# Substitutions in a two-helix minibinder against an Rrf2 family regulator

A phenylalanine in a loop between helices, flanked by charged side chains, marked the binding site on this Rrf2 family transcriptional regulator from the Rhizobium/Agrobacterium group.

Target sequence: MRLLASTDVGVNALIYMAAALPREVVQGAEIADCFGVVPSALKRPFRILGDAGIVTTRMGRTGGHSWAKEPASVSVREVIELLETDFEIAPILALDESGNPKYPKATLSFIYERSRVAFLKELERFNFAEIAGDPFTLKALGIEHLRDHR

Starting binder, 65 residues: PPRFFRLRMQAISAYRTFHAMVLDIYETLGPNGTDEEISRALFAALDWLLRALERVERESEEAAQ

Predicted structure:
């Protein structure tokens, strides 16, 4: 199990969109430029978040991405669980010549379940409204300007 | 650093290190290690991770006081 770079991009995109409120529609190019990624890097995160009903995407010249739910109702844990498909342990699912697990699967499943629970526990209490309201987080991401009205 | 951003970076770093430790265990012990040797190494990696996350949690709580 590992965290994908696209997971980090997806979390940052949601923080950006929450910080941009009350401006509801944010173009992908704006987000991509802010975080120094190519616009195509947002494709997977927004597809998954769209399928989950967290983000809506509007096509066309005036289009972009917007929250489909209140940011306060969406936790960082929920988003990571959706975006991080490499929570699998692909090398550990390897089979020997007889079709049996090559490695001690029960022990490995146990340690990864414990690790997953512990990791997600650290993040479960943060929602995107809280994060977008934290000036230190916005400054660390280089997006404090979204809250600067002067 | 801000509590959420610092906690996020430290927790992700610890988890990535743990995952790398697991992959290294299987790369080095998988071909020739016994089930007991591999299991002992895996539990040591887990113990390291749990201690690392406890430090992250403790520092986060102290900063909030």
């Amino acid at each position: 199990m590992r965290l994908l770079a696209s997971t980090d991009v997806g979390v940052n995109a949601l923080i950006y969109m929450a910080a941009a409120l009350p401006r509801e529609v944010v173009q992908g190019a704006e987000i991509a430029d802010c975080f120094g990624v190519v616009p195509s890097a947002l494709k997977r995160p927004f597809r998954i978040l769209g399928d989950a009903g967290i983000v809506t995407t509007r096509m066309g010249r005036t289009g972009g991405h917007s929250w489909a739910k209140e940011p306060a109702s969406v936790s960082v844990r929920e988003v990571i669980e959706l975006l991080e498909t490499d929570f699998e342990i692909a090398p550990i699912l390897a089979l020997d010549e007889s079709g049996n697990p090559k490695y001690p699967k029960a022990t490995l499943s146990f340690i990864y379940e414990r690790s997953r629970v512990a990791f997600l526990k650290e993040l479960e209490r943060f929602n995107f409204a809280e994060i977008a309201g934290d000036p230190f987080t916005l400054k660390a991401l280089g997006i404090e300007h979204l809250r600067d009205h002067r | 650093p801000p509590r959420f951003f610092r906690l996020r970076m430290q927790a992700i770093s610890a988890y990535r290190t743990f995952h790398a430790m697991v992959l290294d265990i299987y790369e080095t012990l998988g071909p020739n290690g016994t089930d007991e040797e591999i299991s002992r190494a895996l539990f040591a990696a887990l113990d390291w991770l749990l201690r690392a996350l406890e430090r992250v949690e403790r520092e986060s709580e102290e900063a909030a006081q």

All structures and binding changes described here were computed predictions, not experimental observations.

The binder began with both helices against the target helix bearing Ile111, Tyr112 and Ser115, and its N-terminal end near that loop residue, Phe126. Each trial made substitutions in the best binder so far, called the parent, and was compared with it.

## Trial 1: F4V and I12R

In binder helix 1, Phe4 rested on target Val76, Phe126 and Ile131, and Ile12 on target Phe119. The paired change was predicted to hurt binding, and no reliable pose emerged. Lost nonpolar bulk or a charge beside Phe119 could have been responsible.

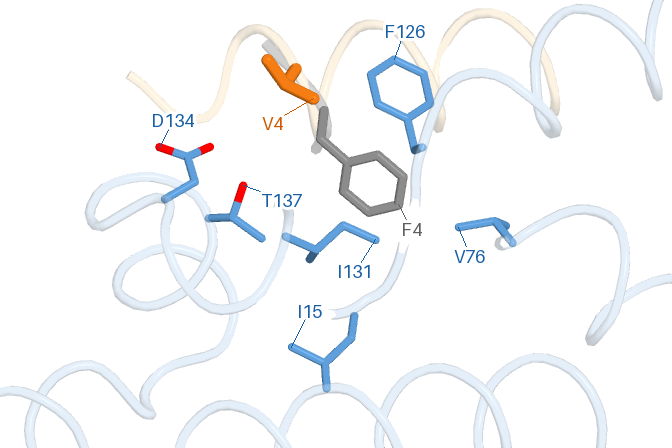
F4V near target Val76, Phe126 and Ile131, with the old side chain gray, the new one orange and target residues blue. Here and below, any dashes link polar atoms that lie close in one sampled model; the description keeps to bonds found in a majority of the models.

## Trial 2: L50D

Leu50, in binder helix 2, only grazed target Arg114 and Ala118. Under L50D, computed affinity went down, and the binder's placement became uncertain. Such light contact explained little, though aspartate may have destabilized the helix or been costly to bury.

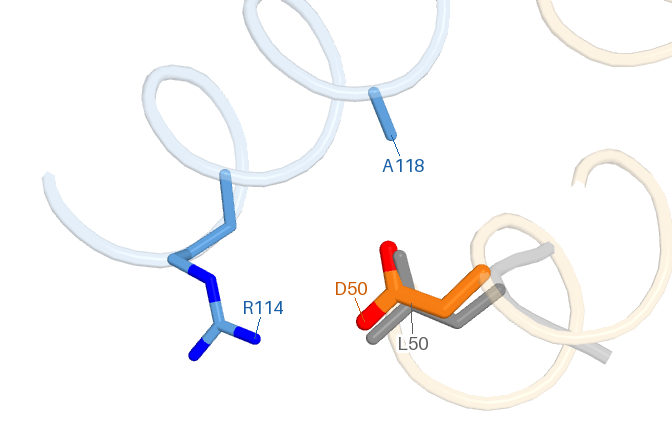
L50D laid onto the parent's pose, beside target Arg114 and Ala118.

## Trial 3: F4L and Y15L

Binder Phe4 occupied the patch around target Phe126, while Tyr15, midway along helix 1, touched target Met1 and Ser115. Judging by the prediction, these substitutions left the binder holding the target less tightly. No dependable complex was obtained. Leucine kept the hydrophobicity but perhaps could not replace a broad ring at one or both sites.

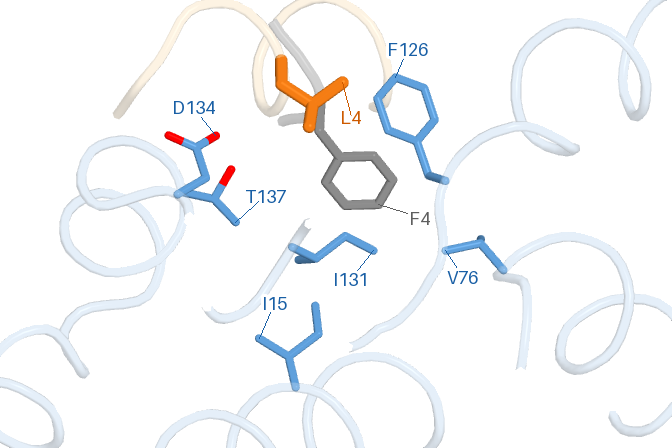
F4L laid onto the parent's pose, near target Val76, Phe126 and Ile131.

## Trial 4: F5L and V22Y

In helix 1, Phe5 leaned on target Ala140 and Val22 on target Tyr112. With F5L and V22Y in place, predicted binding fell. The new contacts were unresolved, but tyrosine may have crowded a space suited to valine, or leucine may have fallen short of Ala140.

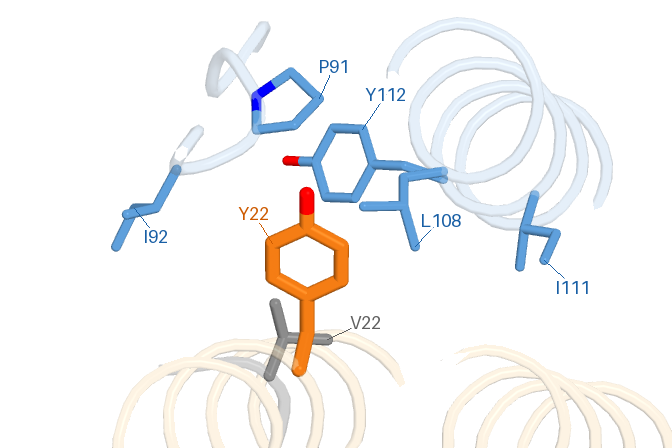
V22Y among target Ile92, Leu108, Ile111 and Tyr112.

## Trial 5: F4H and Y15R

These substitutions replaced the binder rings lying against target Val76, Phe126 and Ile131 and against target Met1 and Ser115. The change hurt modelled binding and gave no trustworthy pose. Both new side chains were more polar, so shedding their water may have cost more than the interface repaid.

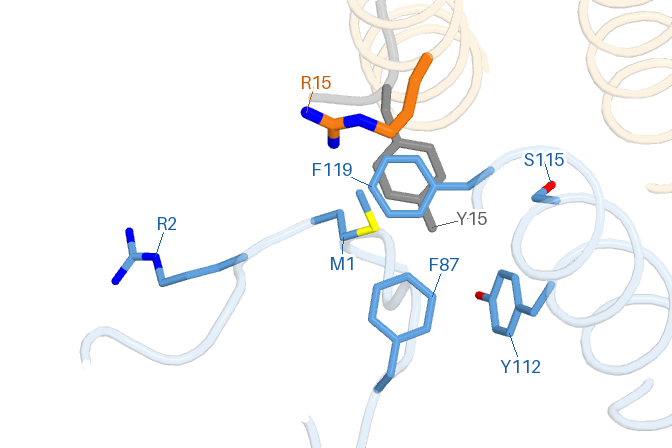
Y15R near target Met1, Ser115 and Phe119.

## Trial 6: F18W

Phe18 in helix 1 sat against target Ile111, Tyr112 and Ser115. Under F18W, expected affinity went down, with no settled binding geometry. Since this lone substitution preserved aromatic character, the likely difficulty was tryptophan's size or shape.

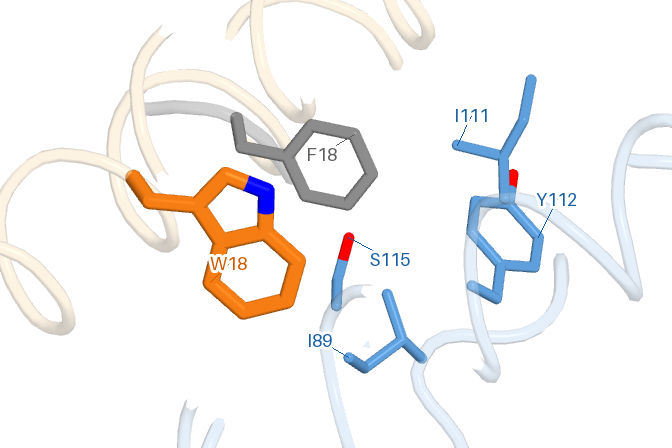
F18W beside target Ile111, Tyr112 and Ser115.

## Trial 7: F18S and G30Y

Binder Phe18 covered target Ile111, Tyr112 and Ser115, whereas Gly30, at the end of helix 1, scarcely reached target Tyr103. The pair was predicted to leave the binder less tightly bound, and its position was unclear. Serine probably gave up useful packing, although the new tyrosine could also have interfered.

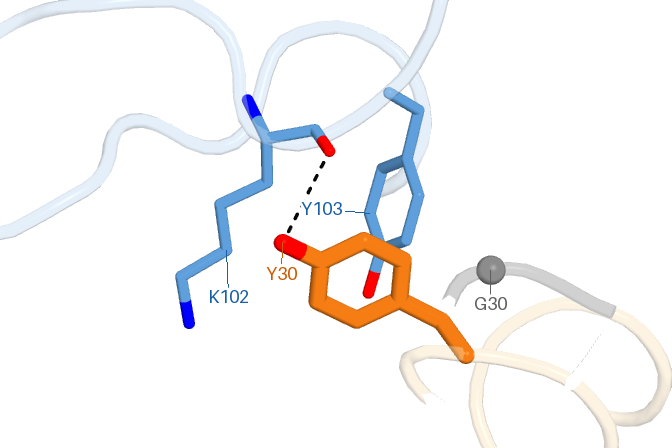
G30Y near target Lys102 and Tyr103.

## Trial 8: V22G and F43G

Val22 in helix 1 contacted target Tyr112, and Phe43 in helix 2 contacted target Phe110 and Ile111. With both glycines in place, computed binding fell, and no credible pose remained. Glycine removes side-chain packing and tends to loosen helices, and either effect could have mattered.

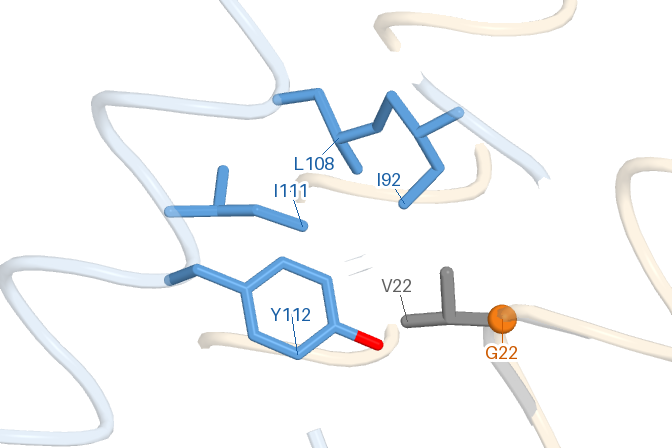
V22G laid onto the parent's pose, near target Leu108, Ile111 and Tyr112.

## Trial 9: H19F

His19 in helix 1 made a hydrogen bond to target Tyr112. The H19F change hurt predicted binding, so the starting design was still the parent. No new contacts could be assigned, but phenylalanine's inability to make that bond offered a plausible reason.

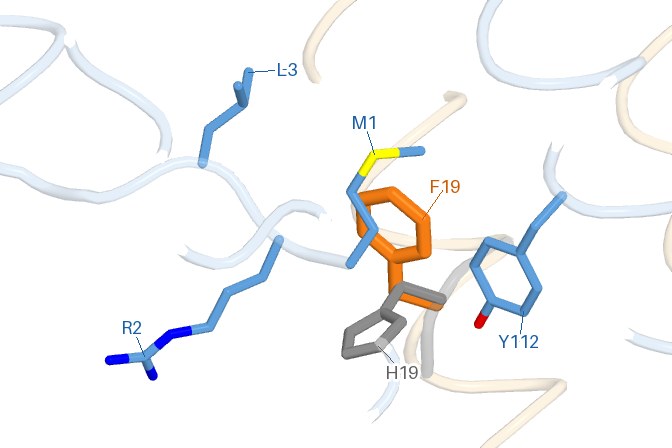
H19F laid onto the parent's pose, beside target Met1, Arg2 and Tyr112.

## Trial 10: F4M and F5Y

Binder Phe4 lay on target Val76, Phe126 and Ile131, and its neighbour Phe5 on target Ala140. Under F4M and F5Y, predicted affinity went up sharply, and this variant became the parent.

Met4 settled against target Phe126 and Glu130, while Tyr5 spread over target Phe136, Thr137 and Ala140. Binder Arg8 traded its salt bridge with target Asp8 for packing against Phe126 and Ile131 and a hydrogen bond to Thr137. Binder Leu7 lost touch with Phe126. Flexible methionine may have let the region repack, and tyrosine may have suited a partly polar edge, but their contributions were not separated.

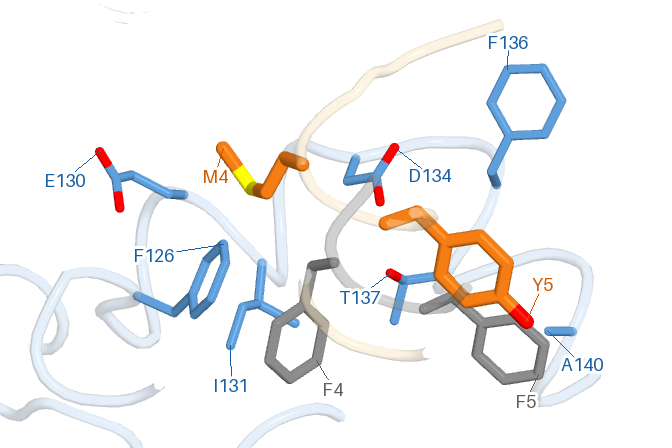
F4M and F5Y with target Phe126, Glu130, Phe136, Thr137 and Ala140.

## Trial 11: E57V and E61K

Late in helix 2, Glu57 formed a salt bridge with target Lys121 while lying near the like charge of target Glu122. Binder Glu61 had no consistent partner on the target. As modelled, the substitutions left the binder holding on far less tightly, without a reliable pose. Removing acids and adding lysine probably worked against the target's basic Lys121 and Arg125, and valine may also have weakened the helix.

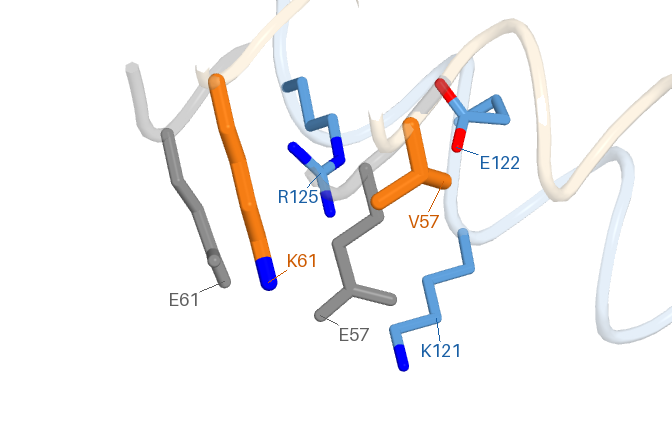
E57V and E61K near target Lys121, Glu122 and Arg125.

## Trial 12: R3S and S60H

Arg3, in the binder's N-terminal loop, made no lasting target contact, while Ser60 in helix 2 touched and hydrogen-bonded to target Arg125. With R3S and S60H in place, predicted binding rose, and both were carried forward.

Ser3 took over from binder Pro2 against target Phe136, and His60 lay on target Arg125 and Phe126. Binder Glu57 switched its salt bridge from target Lys121 to Arg125. Hydrogen bonds involving backbone atoms also linked binder Tyr5 to target Asp134 and binder Arg16 to target Leu3. A smaller, uncharged residue at position 3 may have let the terminus approach, or histidine may have added useful surface.

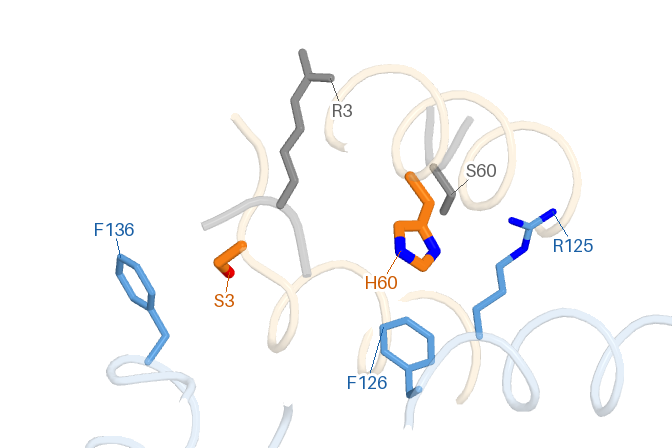
S60H and R3S with target Arg125, Phe126 and Phe136.

## Trial 13: Y5I and F43V

Binder Tyr5 covered target Phe136, Thr137 and Ala140 and had a backbone hydrogen bond to Asp134. Binder Phe43 met target Thr107, Phe110 and Ile111. The double change hurt computed binding severely, leaving no convincing pose. Shorter, branched side chains probably could not span the same surfaces, though neither substitution could be blamed alone.

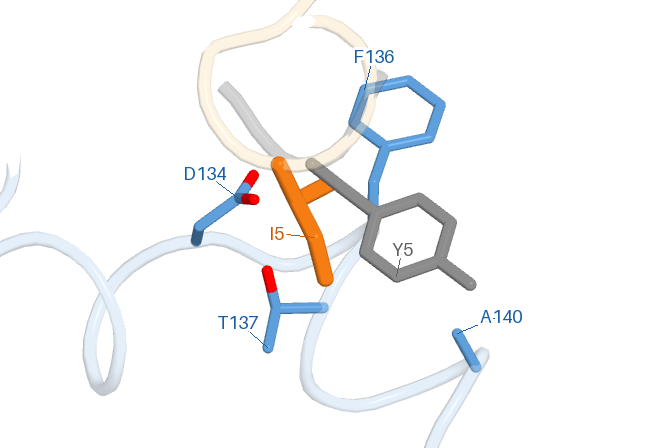
Y5I laid onto the parent's pose, near target Asp134, Phe136, Thr137 and Ala140.

## Trial 14: Y26V and L49Q

Tyr26 in helix 1 touched target Tyr103 and Leu108, and Leu49 in helix 2 touched target Ser115. Under this pair, modelled affinity went down, and the parent was kept.

Val26 reached Tyr103 but not Leu108, while Gln49 stayed against Ser115 and added a hydrogen bond to it. Binder Arg8, Arg16 and Leu53 lost packing with target Ile131, Leu3 and Phe119, respectively. The new bond apparently did not make up for the lost packing.

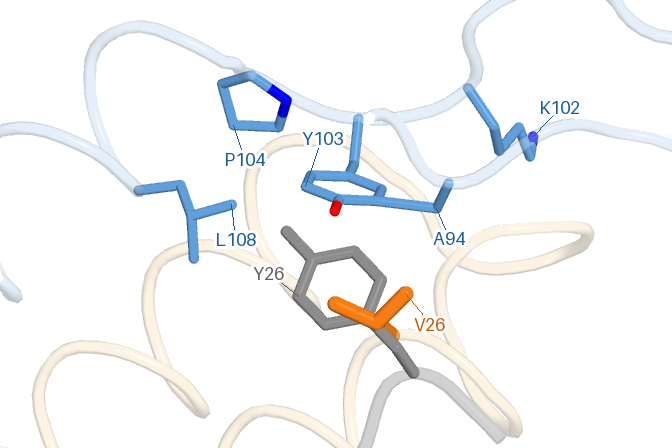
Y26V beside target Tyr103, Pro104 and Leu108.

## Trial 15: R8L

In the parent, Arg8 of helix 1 lay against target Phe126 and Ile131 and hydrogen-bonded to Thr137. R8L was predicted to leave the binder gripping the target more tightly, and it was carried forward.

Leu8 nestled against target Val76 and Phe126. Binder Pro1 gained contact with target Phe136, and binder Ser3 with target Thr137. The backbone hydrogen bond to target Asp134 passed from binder Tyr5 to Met4, while Met4 left Phe126 and Tyr5 left Phe136. Leucine probably matched this nonpolar patch without the cost of burying a charge.

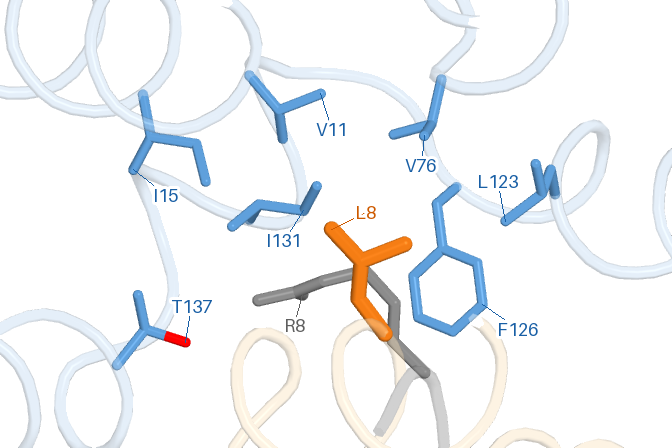
R8L among target Val76, Phe126, Ile131 and Thr137.

## Trial 16: G30I and F43I

Binder Gly30 only brushed target Tyr103, and binder Phe43 rested on target Phe110 and Ile111. With both isoleucines in place, expected binding stayed about level, and the parent was retained.

Ile30 pressed against Tyr103, but Ile43 hardly reached Ile111. Binder Ser39 and Leu42 picked up target Thr107, while binder Tyr15 and Tyr26 lost their hydrogen bonds to target Met1 and Tyr103. Gains and losses may have cancelled.

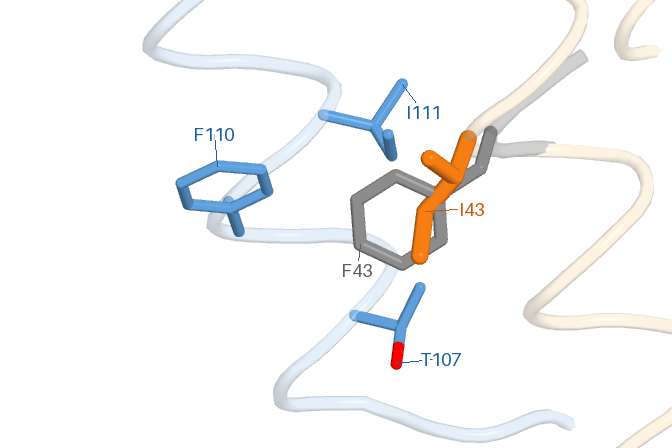
F43I near target Thr107, Phe110 and Ile111.

## Trial 17: Y26L and H60S

Binder Tyr26 engaged target Tyr103 through packing and a backbone hydrogen bond. Binder His60 lay on target Arg125 and Phe126 and hydrogen-bonded to Glu130. The change was roughly neutral for predicted binding and was not kept.

Leu26 reached both Tyr103 and Leu108 of the target, whereas Ser60 merely skimmed target Glu122, Arg125 and Phe126. Either leucine compensated for the lost histidine contacts, or neither ring was essential.

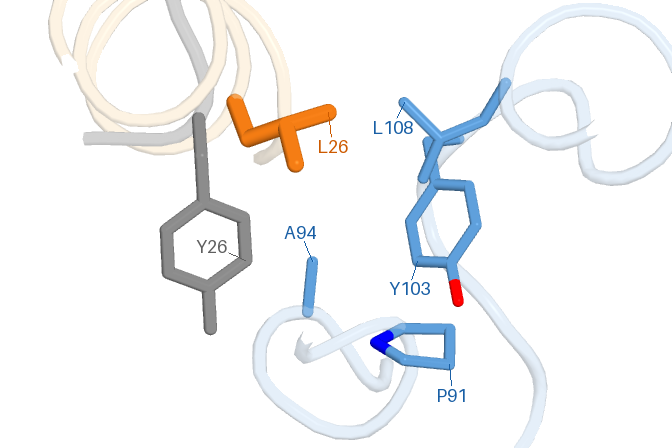
Y26L beside target Tyr103 and Leu108.

## The design with R3S, F4M, F5Y, R8L and S60H

The best design overall came from trial 15, and its predicted binding was far better than that of the start, with a confidently modelled interface.

Final sequence: PPSMYRLLMQAISAYRTFHAMVLDIYETLGPNGTDEEISRALFAALDWLLRALERVEREHEEAAQ

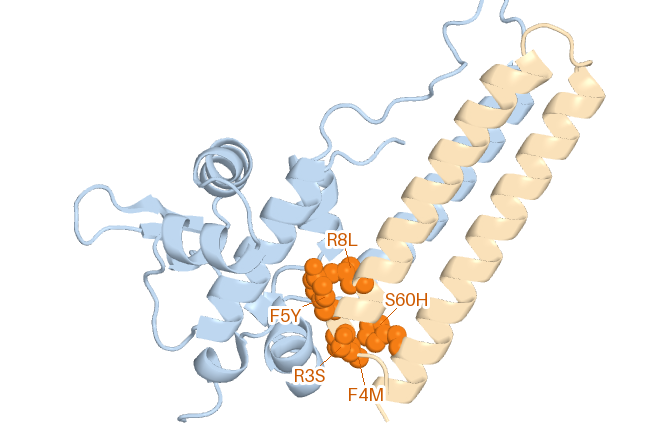
The final complex, with the target pale blue, the binder pale orange and side chains that differ from the start as orange spheres.

## What the predictions favored

Around target Val76, Phe126, Ile131 and Thr137, the predictions favored leucine over arginine at binder position 8, the only gain traced to a single substitution. They also favored flexible Met4 paired with aromatic Tyr5, and small Ser3 paired with His60. Variants carrying valine, leucine or histidine at position 4, or an aliphatic residue at 5, fared worse, always alongside another substitution.

Along the target helix from Phe110 to Phe119, the modelled interface rested on binder aromatics Tyr15 and Phe18, compact Val22, and nonpolar Ile12, Leu42, Phe43, Leu46, Leu49 and Leu53. Binder positions 26 and 43 accepted leucine and isoleucine, respectively, within paired changes, whereas pairs with valine there lost ground. Charge pairing came from binder Arg16 with target Asp8 and binder Glu57 with target Arg125.

In the binder, the predictions argued against tryptophan at 18, phenylalanine at 19, aspartate at 50, glycines at 22 and 43 together, and making the acidic end of helix 2 more positive.